# A minibinder along the strand edge of acyl-CoA hydrolase

A loop tyrosine, next to a phenylalanine, marks one end of this site on acyl-CoA hydrolase from Bacillota. The site also takes in a helix, an exposed strand edge and a proline-bearing loop. An 81-residue minibinder meets them with a strand, a loop and a helix. All structures and binding outcomes here are computed, not measured.

Target: MTFRKPSKNYETKMRIRMSSKDVFYGGGVVNGSRSIRLMGDVAERLMIMTEGNEGKCIEYEMIRLYNPIFAGDYLEMVGRIIGEDGSKKKIQCRTFKIATNPKIENQPSAIDVLEEPILCTEFIGTYDSVQ

Starting binder: MIKIYEFIAKFGGKPMKIKVEIDEDGFLLSVEKKFSSDEDEEEFYKYLEKAGEIWWELYKNVSADSTAEEVRKIVKKVLNS

Predicted structure:
Amino acid sequence: MTFRKPSKNYETKMRIRMSSKDVFYGGGVVNGSRSIRLMGDVAERLMIMTEGNEGKCIEYEMIRLYNPIFAGDYLEMVGRIIGEDGSKKKIQCRTFKIATNPKIENQPSAIDVLEEPILCTEFIGTYDSVQ
Amino acid sequence: MIKIYEFIAKFGGKPMKIKVEIDEDGFLLSVEKKFSSDEDEEEFYKYLEKAGEIWWELYKNVSADSTAEEVRKIVKKVLNS
């Protein structure tokens, strides 16, 4: 496969808040695999936008877990097409934490907007519109 | 300074390579996967859940001063659980 730089910058974003239902252990931590699955929805949206179907992931050349995600975190997931080879698209998805619950006593619904987003998870995968 | 550990994990009888990289900012876990035509993506996500468990256990227990033996012990414990 020989991927070429895409002719246009195709990008899409999704924002979601992590709830207590997303926690896999005590301490409020969310399994990073949860964000990888959600980023799959972002990648499929890019495939729909460019190929007319959600396609199928045929390869992950990279899946990386960098920083923890907790219940109460606000996430922004960004997907970009970074390469094209016929029916195949190389897609980069990144999950950023953009706000969190500061855990202030007497202020359980407080939100702390981060000055810089924190990169939590990432993948680079190849999606193919032809199975 | 980056320390790299590589593990072969088997799930559903197929091997998958897991890399753990540790630097001054923390560490990351990396996975690569090429699907064959008969593989079920949902089985891969079950494996990713295990990878996420490994990541969290390392995040809690490992530092730049940790030895290779300590890291491997944690990974093997999670893989066998």

Each variant is made from the reference, the best design so far, and its edits carry forward only if it becomes the new reference. Residues belong to the binder unless assigned to the target.

## The binder's loop and helix

Following E32L, F35W and E42I, predicted binding is about unchanged. Trp35 keeps the packing of Phe35 against target Cys57, Ile58 and Tyr60, but backbone hydrogen bonds to the latter two disappear. Leu32 finds no steady partner. Ile42 gives up a salt bridge to target Arg37, while Lys34 gains one to target Glu59, perhaps in compensation.

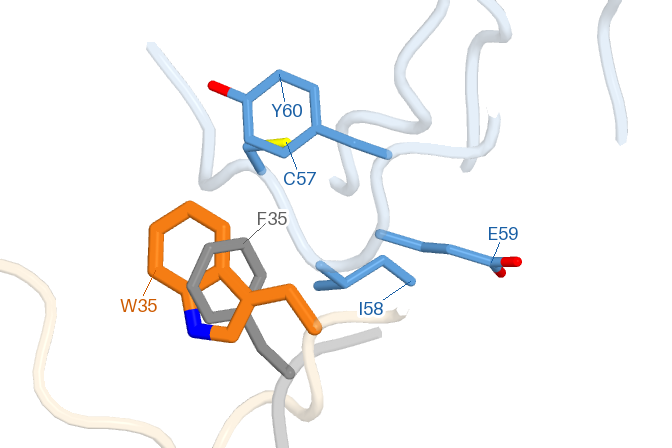
F35W, old side chain gray and new orange, with target Cys57 to Tyr60 in blue. Throughout, dashed lines are the polar contacts of just the one model drawn; the text follows the consensus of the predictions, so the two can differ.

Binding-wise, the V31Y, K33F and G52Q variant is predicted to be impaired. Gln52 reaches target Tyr25 and Gly32, but positions 31 and 33 lose their backbone hydrogen bonds to target Ile63 and Tyr60. Disrupted strand pairing plausibly outweighs the added contact.

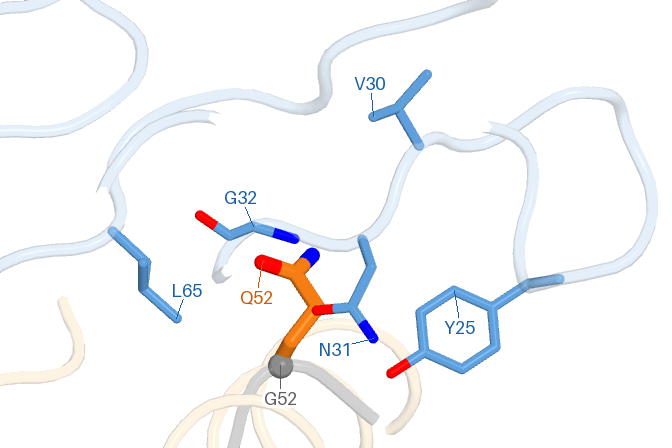
G52Q with target Tyr25, Asn31, Gly32 and Leu65.

Given S30T, F44D and W55L, the variant is expected to fall far short of the reference. It cannot be placed reliably on the target. Phe44 had covered target Tyr60 and Ile63, and Trp55 target Leu65 through Pro68, so losing both rings may contribute.

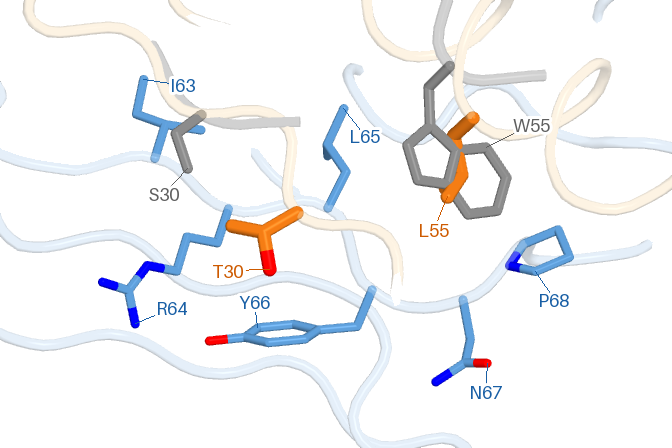
W55L and S30T with target Ile63 to Pro68.

Following E53Y, the modelled complex shows greatly impaired binding. Glu53 rests against target Phe24 and Tyr25, whereas tyrosine yields no dependable binding arrangement. Aromatic neighbors do not guarantee room for another ring: the flexibility or charge of glutamate may matter here.

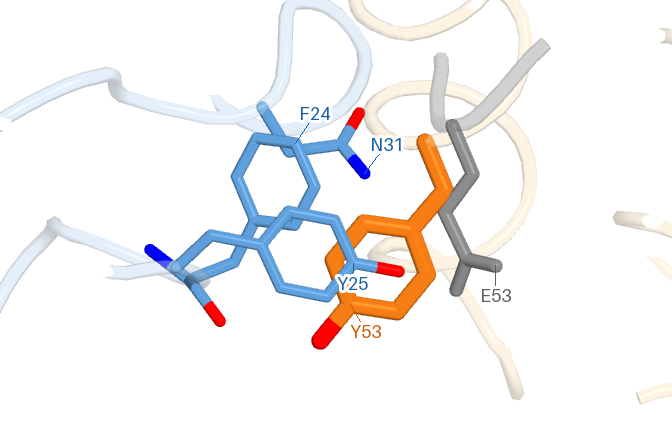
E53Y overlaid on the reference pose, with target Phe24, Tyr25 and Asn31.

In predicted binding, the E42Q variant is essentially unchanged. Neutral glutamine only grazes target Arg37, and Val31 gains packing on target Ile63. The lost salt bridge seems to be worth little, as is common for ion pairs exposed to water.

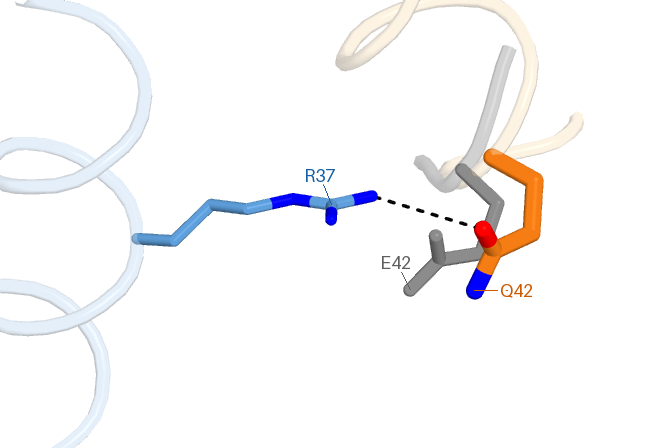
E42Q with target Arg37.

## Around target Arg64 to Pro68

Given L28I, the variant is expected to surpass the reference in binding, and it becomes the new reference. Both side chains lie against target Arg64 and Tyr66, so the contacts do not explain the gain. Isoleucine's preference for strands may help.

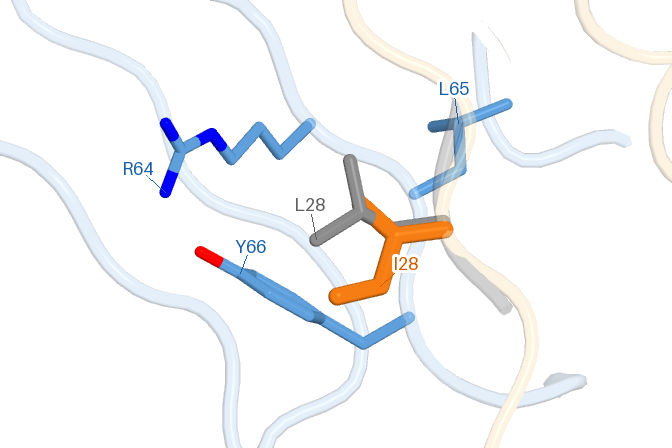
L28I with target Arg64, Leu65 and Tyr66.

Following W55H, computed binding stays about the same. Histidine keeps the hydrogen bond to the backbone of target Leu65 and adds one to that of target Tyr66, but covers less surface. Trp56 takes up contact with target Pro68, possibly offsetting the smaller ring.

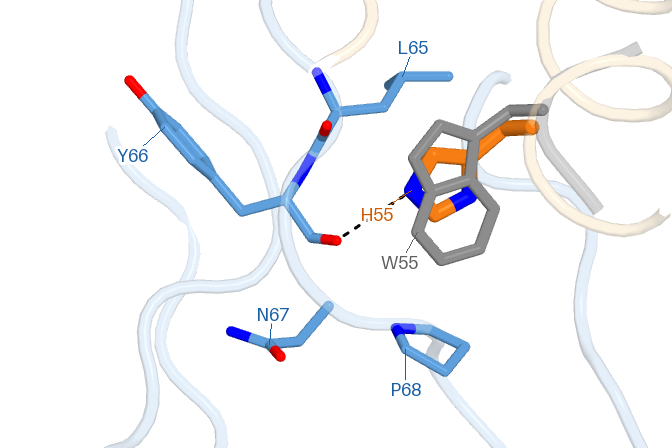
W55H with target Leu65 to Pro68.

Binding-wise, the I28D, F44D and G52Y variant is predicted to be severely impaired. Asp28 loses packing on target Arg64 despite their opposite charges, and Asp44 makes no lasting contact. Tyr52 presses against target Asn31, Gly32 and Leu65, while Glu49 loses its hydrogen bond to target Asn31. Lost packing and crowding may both contribute.

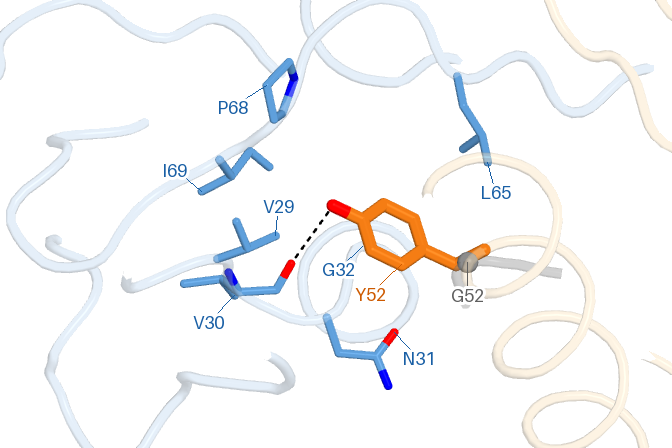
G52Y with target Val30, Asn31, Gly32 and Leu65.

Given V31L, Y45F and W55H, the variant is expected to bind better than the reference, and all three edits carry forward. Leu31 adds packing on target Ile63 while preserving their backbone bond. Phe45 touches target Ile36 as well as Arg37, and His55 bonds to the backbone of target Leu65 and Tyr66. Since W55H alone changes little, the added nonpolar contact is a plausible cause, though no single edit can be credited.

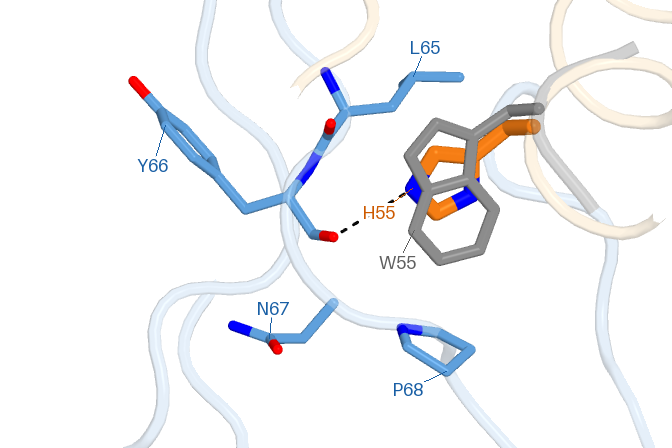
W55H with target Leu65, Tyr66, Asn67 and Pro68.

## The helix face and its flanks

Following E32S, E53Y and W56Y, predicted binding deteriorates sharply, with no reliable pose. In the reference, Glu32 touches target Glu61, and Trp56 nestles among target Tyr25, Val29, Pro68 and Phe70. E53Y is already damaging alone, so the cost of the other edits is unknown.

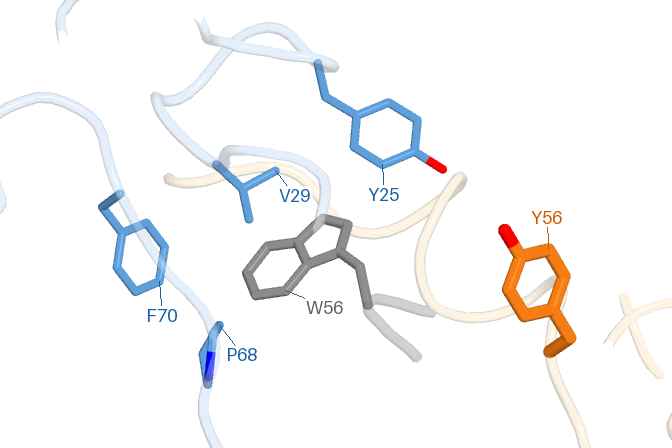
W56Y overlaid on the reference pose, with target Tyr25, Val29, Pro68 and Phe70.

In computed binding, the L29F, L48D and Y59H variant is greatly impaired. Its placement is uncertain. Leu29 and Tyr59 had rested on target Leu65 and Pro68, respectively, and Leu48 on target Ile36 and Ile63. Putting a carboxylate against those isoleucines is a likely penalty.

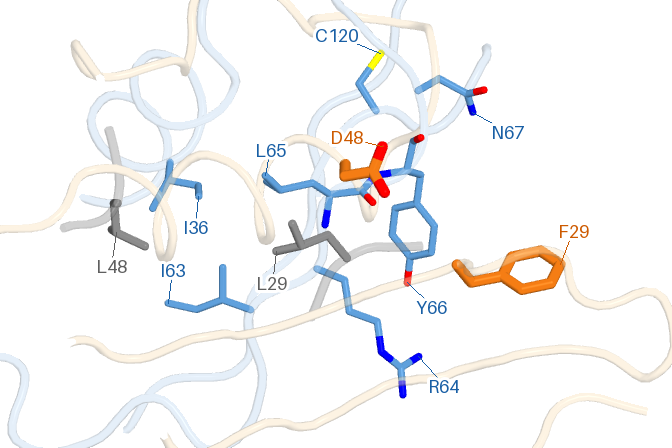
L48D and L29F overlaid on the reference pose, with target Ile36, Ile63 and Leu65.

Given I28T, E49Q and Y59F, the variant is expected to roughly equal the reference. Thr28 still meets target Arg64 and Tyr66, Gln49 keeps the backbone hydrogen bond with target Asn31, and Phe59 covers target Pro68. The charge at 49 and the hydroxyl at 59 appear dispensable.

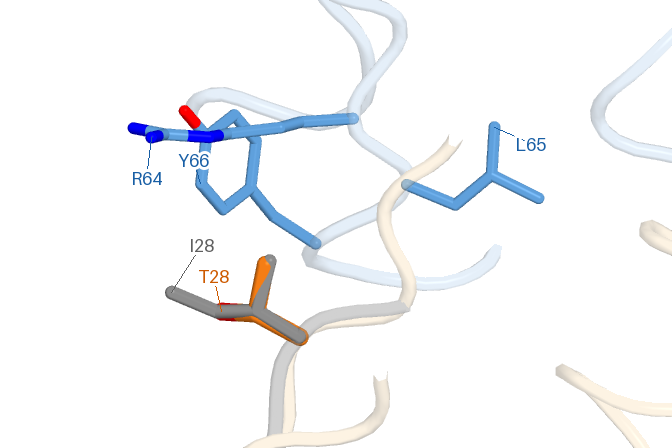
I28T with target Arg64, Leu65 and Tyr66.

Following E42K, F45Y and E53K, modelled binding is far poorer, and no trustworthy pose emerges. Tyr45 merely restores the starting residue, which points suspicion at the charge reversals. Lys42 may repel target Arg37, and Lys53 replaces the glutamate beside target Phe24 and Tyr25.

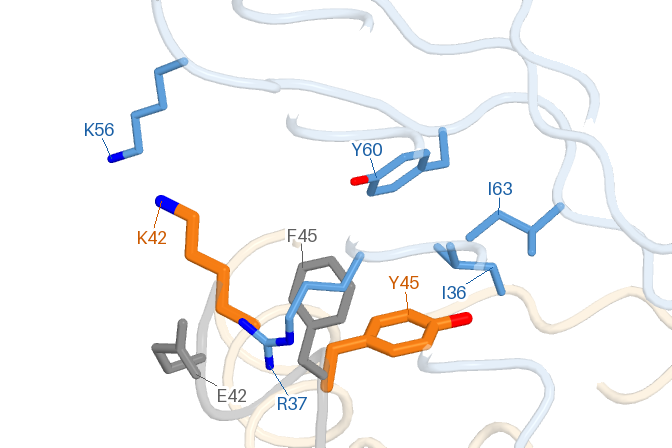
F45Y and E42K overlaid on the reference pose, with target Ile36, Arg37, Lys56 and Tyr60.

Binding-wise, the F27W, E32H and F45N variant is predicted to be impaired. Position 27 remains peripheral, and His32 gains a hydrogen bond to target Glu59. Asn45, however, lets go of target Ile36 and Arg37, while Leu31 and Leu48 leave target Ile63. New polar contacts apparently cannot replace this packing.

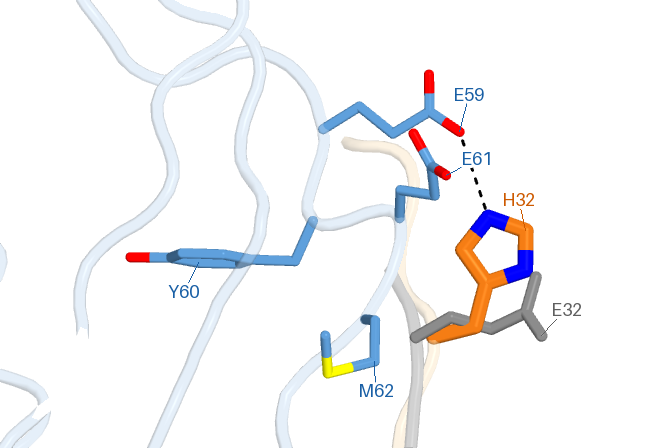
E32H with target Glu59 to Met62.

## Along the paired strands

Given L31Q, F45V and E49I, the variant is expected to bind far less well than the reference. Backbone bonds at 31 and 49 survive, but the pose shifts. Gln31 and Leu48 no longer pack against target Ile63, and Val45 scarcely reaches target Arg37, again suggesting a weakened nonpolar cluster.

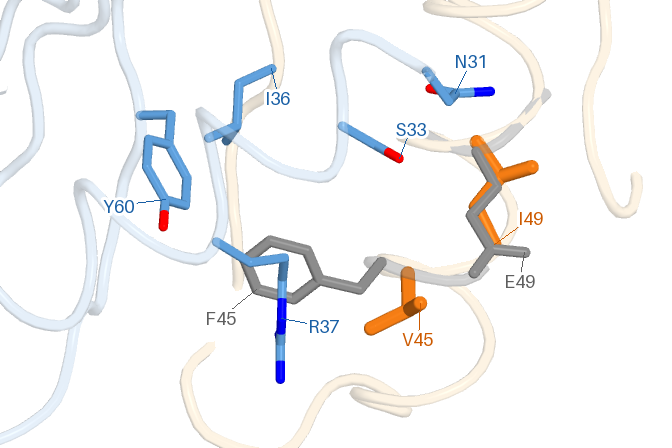
E49I and F45V with target Asn31, Ile36 and Arg37.

Following L29H, K34Y and G52N, the complex shows much worse predicted binding. His29 keeps its backbone bond to target Leu65 but loses the packing there. Tyr34 adds contact with target Glu61, and Asn52 with target Tyr25, Asn31 and Gly32, while Leu31, Glu32 and Phe35 each lose packing. A side chain at 52 may wedge the partners apart.

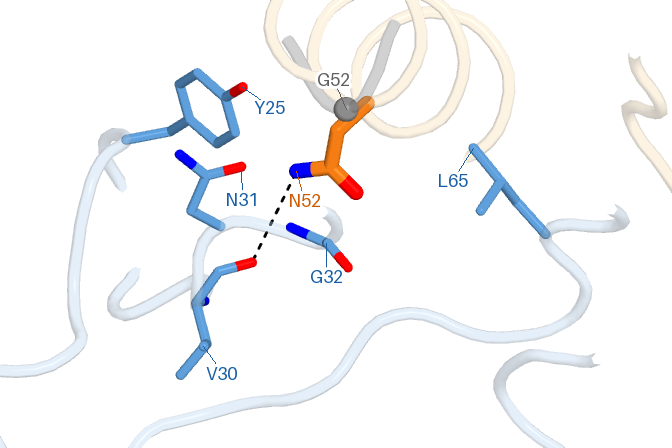
G52N with target Tyr25, Asn31 and Gly32.

In predicted binding, the I28K, E42Y and F44N variant is improved, and it becomes the reference. Lys28 lies against target Arg64 and Tyr66 despite the arginine's like charge. Tyr42 forfeits the salt bridge to target Arg37, Asn44 leaves target Tyr60 and Ile63, and His55 loses its bond to target Leu65. Ser30 regains a hydrogen bond to target Arg64, but the contacts do not readily explain the improvement.

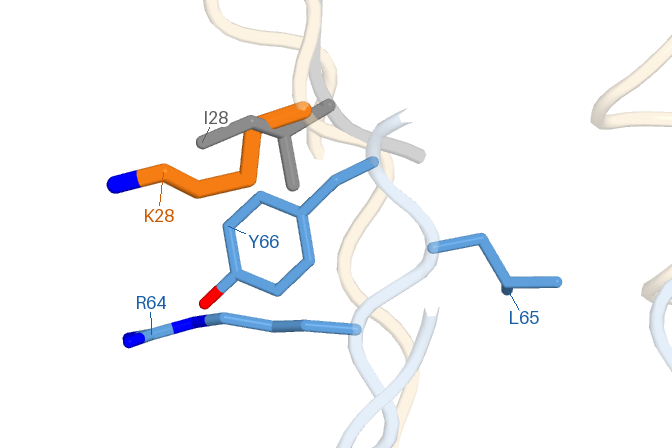
I28K with target Arg64, Leu65 and Tyr66.

## The whole interface

This last reference is the best design overall and is predicted to bind far better than the start. It carries L28K, V31L, E42Y, F44N, Y45F and W55H.

Final binder: MIKIYEFIAKFGGKPMKIKVEIDEDGFKLSLEKKFSSDEDEYENFKYLEKAGEIHWELYKNVSADSTAEEVRKIVKKVLNS

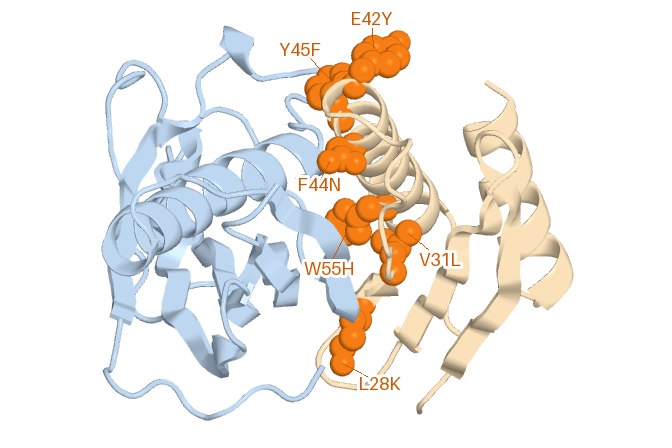
The final complex, target pale blue and binder pale orange, with side chains that differ from the start as orange spheres.

The predictions favor a binder whose backbone at 29, 31, 33 and 35 pairs with target Leu65, Ile63, Tyr60 and Ile58. Nonpolar side chains support that pairing: leucines at 29, 31 and 48, Phe35, and an aromatic ring at 45 against target Arg37. Toward the target's loops, the favored design keeps Glu53 and Trp56 beside target Tyr25, a hydrogen-bonding ring at 55, and an aromatic residue at 59 over target Pro68. Position 28 accepts several side chains that reach target Arg64 and Tyr66, and neither the salt bridge at 42 nor the ring at 44 is required.

The clearest predicted liability is tyrosine at 53. On the weaker evidence of combined edits, the predictions also discourage lysine there, any replacement of Gly52, aspartate at 44 or 48, small side chains at 45, and new contacts gained at the expense of strand pairing.